User: The target is an AAA domain-containing protein from Pseudomonadota.

Target sequence: MAKVFAIANQKGGVGKTTTCINLAASLVATKRRVLLIDLDPQGNATMGSGVDKHGLENSVYDLLIGECDLAQAMHFSEHGGYQLLPANRDLTAAEVVLLEMQMKESRLRSALAPIRENYDYILIDCPPSLSMLTLNALVAADGVIIPCSASTTRWKV

Starting minibinder: DAFEKGFKILKEYIKGPVDKKKFRKLLNKLKEKNPDLSEDVLVMVLLNLVIKAYAKFGGDMDKVFKDALKEIEEQ

The two are predicted to dock like this:
């Protein structure tokens, strides 16, 4: 069963997205199976993973709204060695679209449930504001990782 | 403000009334334990703790907030 973490950004600290990517790659380097989820409409973790956000047929948005399955949205980061659920600007519509859907707060958790046994870690790069996307991340997550200058964590599972 | 956004988000998840004063008290406790962390980050942590406690105890919000407080005090 994967351990699921949402990544928070301390104001004035290291970059949230860079921390997500580096942590994912470091866990892979220790022979862990890792899924990185980009949940930010800017798609910085997607691009930082070497996946072109502009060429996506399916993204995490399509997964959340039930328009594709996991296999259709899944990508792989060659440099990082981890699997990726990518993001693009389509996620900006998620706040409005999700509000009209059943189980709007738990759609990410439900989508991940069948594959949690396939990974050791699932890391979620959250959007910068508290939103329905953030709520979906926090419902799915076992804890929150807080990157700081010393790379310390301030959470418990 | 982060607290108000966090409370609004919590109300989207919790079925039934949620005590805003108790949620504020939990945030204040987190601030005391983590003076170097921003309110935005602490609200995310608090939301996660309360959401996890809600999964265990459901609509018994007294148990939910007690469990979240226990987790905060463990730090």
């Amino acid at each position: 069963m994967a351990k699921v973490f949402a990544i928070a950004n301390q104001k004035g600290g290291v970059g949230k997205t860079t921390t997500c990517i580096n942590l994912a790659a470091s866990l892979v380097a220790t022979k862990r199976r890792v899924l990185l989820i980009d949940l930010d409409p800017q798609g910085n973790a997607t691009m930082g993973s070497g996946v072109d956000k502009h060429g996506l047929e399916n993204s995490v948005y399509d997964l959340l709204i039930g328009e594709c399955d996991l296999a259709q949205a899944m990508h792989f980061s060659e440099h990082g060695g981890y699997q990726l659920l990518p993001a693009n600007r389509d996620l900006t519509a998620a706040e409005v679209v999700l509000l009209e859907m059943q189980m709007k707060e738990s759609r990410l958790r439900s989508a991940l449930a069948p594959i949690r046994e396939n990974y050791d870690y699932i890391l979620i790069d959250c959007p910068p504001s508290l939103s329905m996307l953030t709520l979906n991340a926090l419902v799915a997550a076992d804890g929150v990782i807080i990157p700081c200058s010393a790379s310390t964590t301030r959470w418990k599972v | 403000d982060a607290f108000e956004k966090g409370f609004k988000i919590l109300k989207e998840y919790i079925k039934g009334p949620v005590d805003k004063k108790k949620f504020r008290k939990l945030l204040n406790k987190l601030k005391e334990k983590n003076p170097d962390l921003s309110e935005d980050v602490l609200v995310m942590v608090l939301l996660n703790l309360v959401i996890k406690a809600y999964a265990k105890f459901g609509g018994d919000m007294d148990k939910v907030f007690k469990d979240a407080l226990k987790e905060i005090e463990e730090q």

Reply: Every structure and outcome here is a computed prediction, unconfirmed by experiment.

User: What does K5R do in the binder's first helix?

Reply: It ranks about level with the starting design, which remains the baseline. Lysine and arginine both rest against the target's Leu130, so either long, flexible side chain appears to serve.

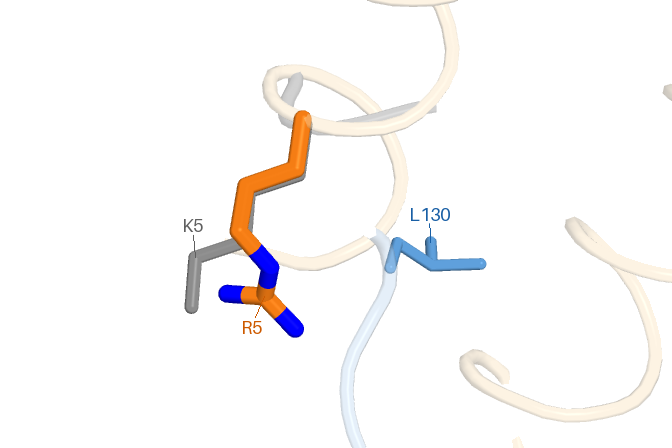
K5R beside target Leu130, with the old side chain in gray, the new one in orange and the target in blue. Here and below, any dashes link polar atoms that lie close in one sampled model; the text goes by what most predictions agree on, which may be fewer bonds.

User: And V45Y, in the third helix?

Reply: Predicted binding is essentially unchanged, so Val45 stays. Valine touches Val144 on a target strand, whereas the longer tyrosine meets the target's Lys156, apparently an even trade.

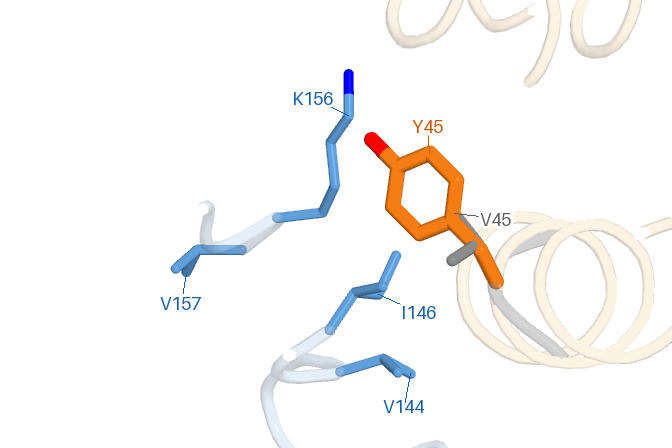
V45Y with target Val144, Ile146, Lys156 and Val157.

User: What about shortening a first-helix side chain with I9V?

Reply: The variant ties with the baseline and is set aside. Ile9 contacts the target's Leu130, Ser131 and Leu135, while valine reaches only Leu135. The extra reach seems to matter little here.

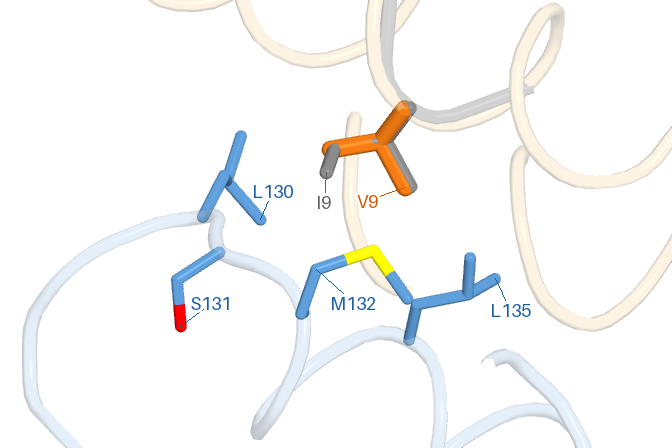
I9V with target Leu130, Ser131, Met132 and Leu135.

User: N34D puts a negative charge in a binder loop. How does it fare?

Reply: It ranks about the same, and Asn34 is retained. Asparagine only grazes the target's Arg154, while aspartate forms salt bridges with both Arg154 and Lys156. However, the binder's Asp36 loses its own bridge to Arg154, which may cancel the gain.

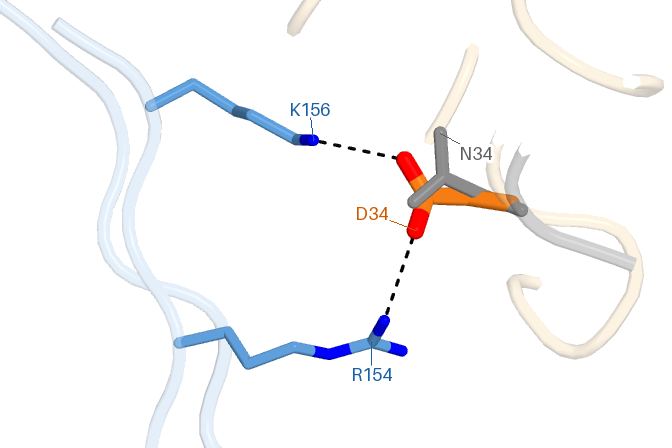
N34D with target Arg154 and Lys156.

User: What happens with E12Y, in the first helix?

Reply: It comes out ahead in the prediction and becomes the baseline. Glu12 forms a salt bridge with the target's Lys104. Tyrosine gives that up but lies against the same lysine and also reaches the target's Leu99 and Met132. This partly nonpolar patch probably suits a ring better than a carboxylate.

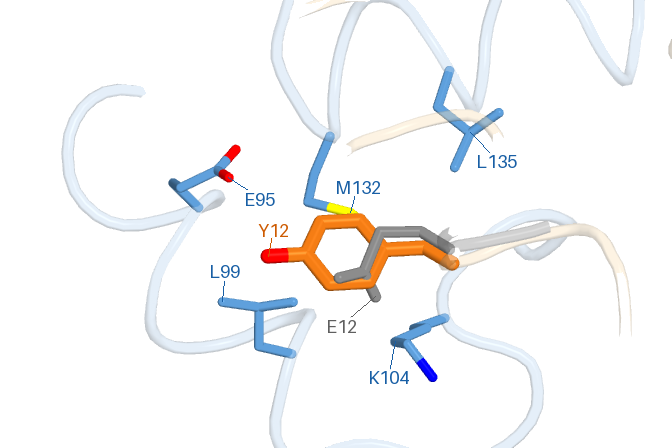
E12Y with target Leu99, Lys104, Met132 and nearby residues.

User: And Q75N, at the binder's C-terminus?

Reply: The ranking holds steady, so Gln75 stays. Glutamine has no consistent partner on the target, and asparagine touches the target's Lys156. Chain ends are often mobile, which may make such a contact worth little.

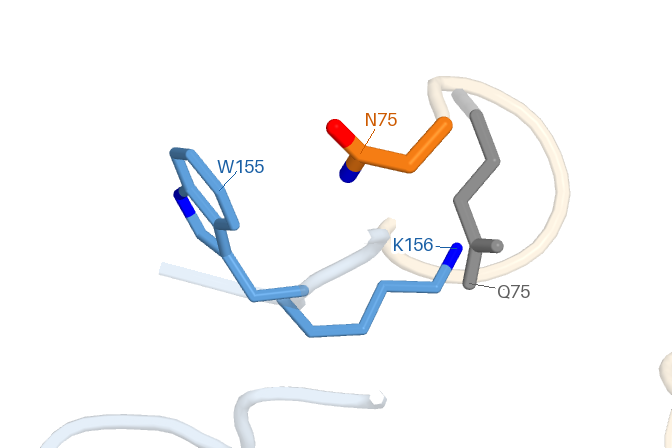
Q75N with target Trp155 and Lys156.

User: How does I51M do in the third helix?

Reply: Predicted binding is weaker, and the baseline keeps Ile51. Isoleucine sits against Leu138 and Val139 on a target helix, while methionine shifts to Leu135 and Leu138. The binder's Met44 gains contact with Leu138, but its Asn48 loses hydrogen bonds to the target backbone at Leu138 and Ala141, and its Lys52 stops leaning on target Asp142. The longer, unbranched side chain may change how the helix is seated.

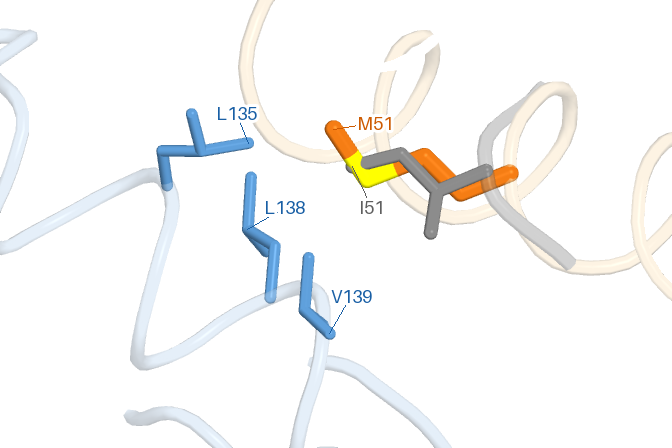
I51M with target Leu135, Leu138 and Val139.

User: What about K15A, in the loop after the first helix?

Reply: It makes no real difference to the ranking and is not carried forward. Lys15 lies near the target's similarly charged Lys104, and alanine makes no lasting contact. Any repulsion between the lysines is probably mild.

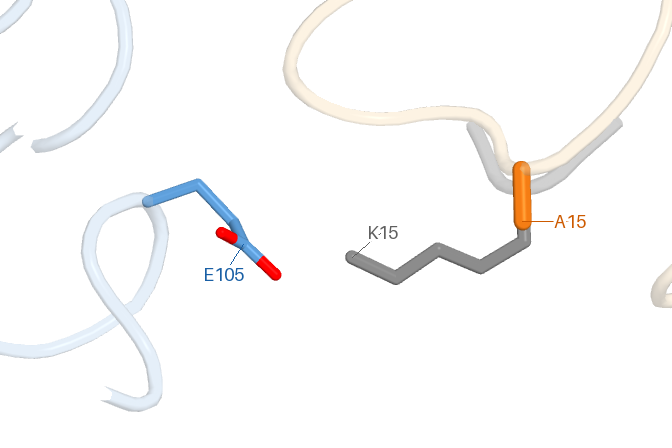
K15A with target Glu105.

User: Back at binder position 51, what does I51V do?

Reply: This variant ranks lower, so Ile51 stays again. Valine keeps the target's Val139 but loses Leu138, which the binder's Met44 picks up. Since methionine and valine each drop a different partner, isoleucine's advantage plausibly lies in spanning both.

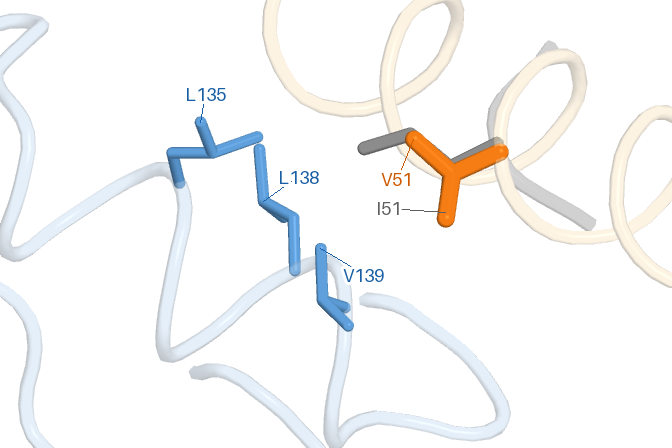
I51V with target Leu135, Leu138 and Val139.

User: And V43Y, earlier in that helix?

Reply: It comes out behind in the prediction, leaving Val43 in place. Both side chains touch the target's Leu130. Elsewhere, binder Tyr12 gains contact with target Leu135, and binder Asn48 loses its hydrogen bond to target Ala141. The bulky ring may nudge the binder aside, though the contacts do not settle the cause.

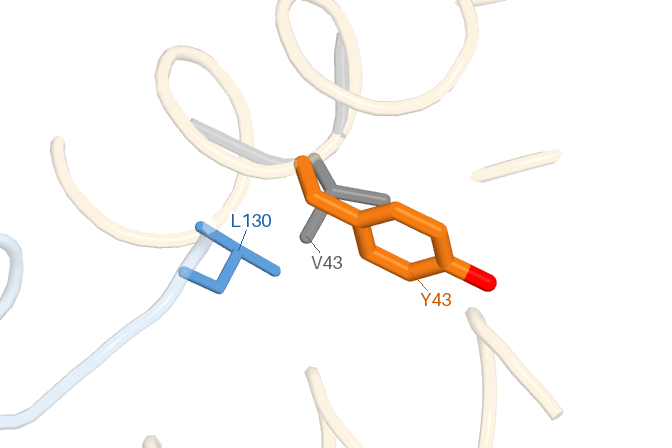
V43Y with target Leu130.

User: What does A55E do, farther along the third helix?

Reply: Predicted binding is stronger, and Glu55 joins Tyr12 in the baseline. Alanine has no stable contact, whereas glutamate forms a salt bridge with Arg109 on a target helix. The binder's Lys52 now sits near that arginine too, and its hydrogen bonding moves from the target backbone at Asp142 to Val139 and Ala141. Binder Asn48 loses its bond to Ala141, and binder Ile51 parts from target Leu138. The new charge pair likely helps outweigh those losses.

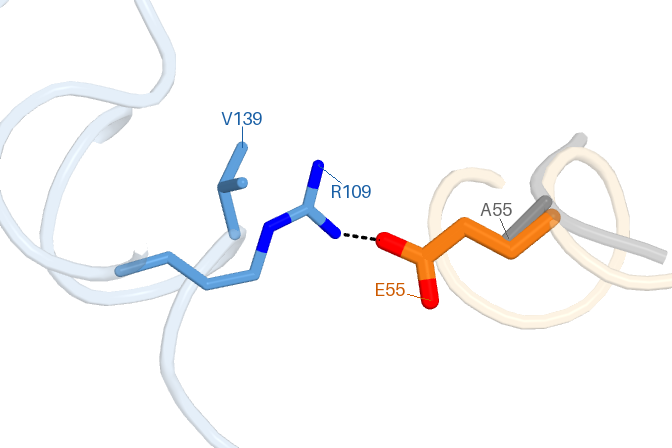
A55E with target Arg109 and Val139.

User: What if the binder's Tyr12 now becomes lysine, Y12K?

Reply: The two rank about equally, so tyrosine stays. Lysine keeps the target's Met132 but loses Leu99 and Lys104, while binder Asn48 regains its bond to target Ala141. The ring therefore seems dispensable. What tyrosine and lysine share, and glutamate lacks, is contact with Met132 and freedom from negative charge, and either could matter.

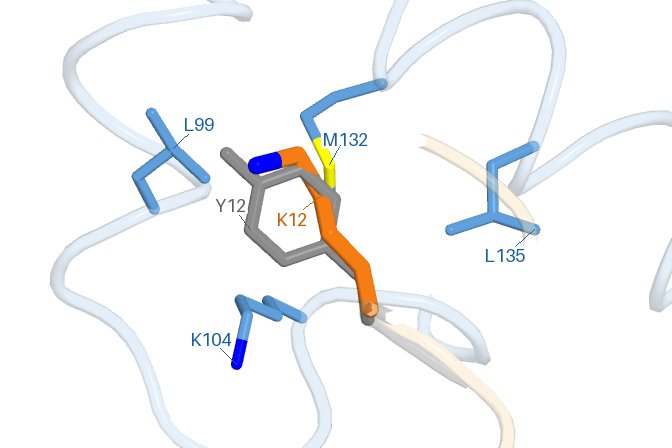
Y12K with target Leu99, Lys104, Met132 and Leu135.

User: How does K5Y fare in the first helix?

Reply: It ranks far lower and is dropped. Lys5 lies against the target's Leu130, which tyrosine only brushes, although binder Asn48 recovers its bond to target Ala141. Since arginine is tolerated, the site may prefer a flexible, positive side chain, but the contacts do not explain so large a fall.

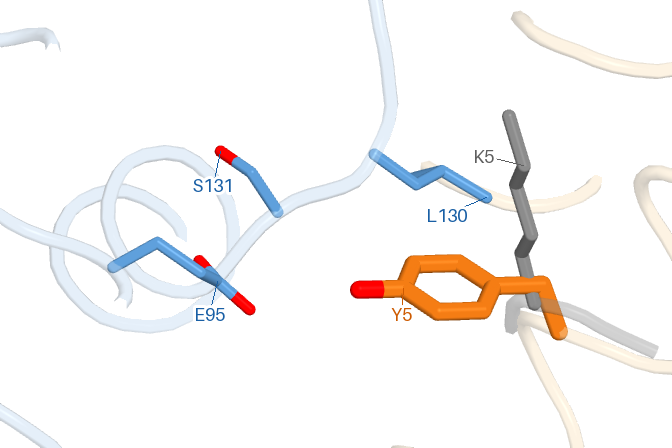
K5Y with target Glu95, Leu130 and Ser131.

User: And the mutation E55W, in the third helix?

Reply: Predicted binding is much weaker, so Glu55 remains. Tryptophan lies against the target's Arg109 but cannot form a salt bridge. Binder Lys52 moves away from Arg109, losing its bond to target Val139 and touching Asp142, while binder Asn48 bonds to target Ala141 again. Together with alanine's result, this suggests that negative charge matters more here than contact alone.

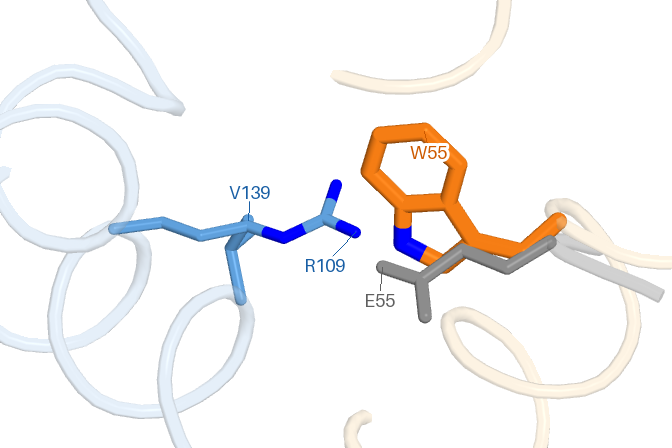
E55W with target Arg109 and Val139.

User: What about D40M, near the start of that helix?

Reply: The variant ranks higher and becomes the baseline. Aspartate hardly reaches the target's Leu130, while methionine lies along Pro128, Ser129 and Leu130. A flexible, nonpolar side chain probably suits this uncharged loop better. Binder Asn48 and Ile51 also regain target Ala141 and Leu138, respectively, although binder Asp36 and Leu37 lose hold of target Arg154.

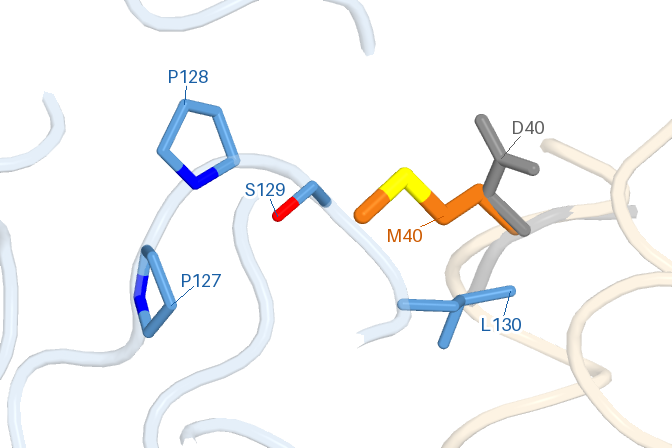
D40M with target Pro127, Pro128, Ser129 and Leu130.

User: And M44L, one helical turn along?

Reply: It falls behind in the prediction, so Met44 is kept. Methionine reaches the target's Ala8, Cys126, Thr134 and Leu138, whereas leucine touches only Leu130. Binder Val41 also loses target Ala8, and binder Ile51 loses Leu138. The shorter, branched leucine apparently cannot extend into the same pocket.

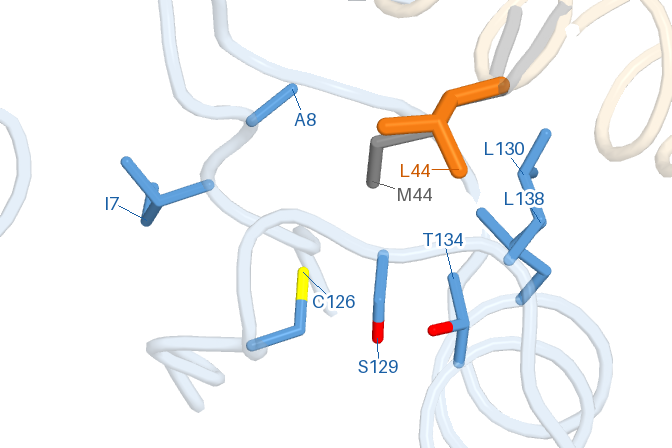
M44L with target Ala8, Cys126, Leu130, Thr134, Leu138 and nearby residues.

User: Which design ranks highest overall?

Reply: The one carrying E12Y, D40M and A55E, which comes out far ahead of the start and has a confidently predicted interface.

Final sequence: DAFEKGFKILKYYIKGPVDKKKFRKLLNKLKEKNPDLSEMVLVMVLLNLVIKAYEKFGGDMDKVFKDALKEIEEQ

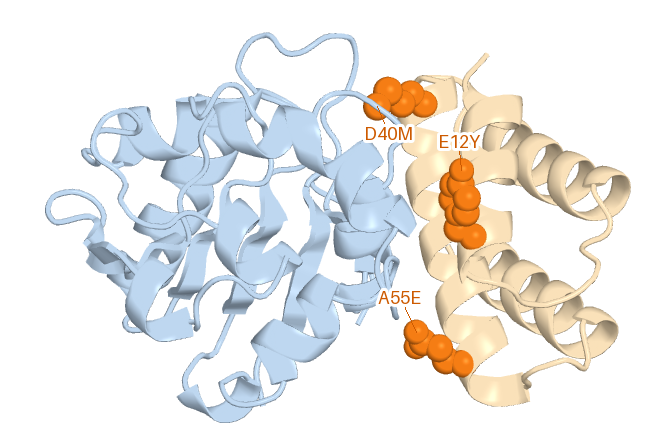
The whole final complex, with the target in pale blue, the binder in pale orange and the side chains from E12Y, D40M and A55E as orange spheres.

User: What does this target want from a binder?

Reply: The predictions favor a closely fitted nonpolar face on the binder's third helix. That means methionine at 40 along the target's Pro128 to Leu130 loop, methionine at 44 reaching toward target Ala8 and Cys126, and isoleucine at 51 against target Leu138 and Val139. Beyond that face, they favor glutamate at 55, paired with target Arg109. Binder Asp36, Ser38, Asn48 and Lys52 supply modelled hydrogen bonds, though no variant tests them directly.

On the first helix, the predictions favor lysine or arginine at 5, beside target Leu130, and tyrosine or lysine at 12, touching target Met132. The mutations tried at binder positions 9, 15, 34, 45 and 75 make little difference.

For stronger predicted binding, avoid the original acidic residues at 12 and 40, tyrosine at 5 or 43, and alanine or tryptophan at 55. Even conservative swaps at 44 and 51 rank lower, so side-chain shape appears to matter there as well as nonpolar character.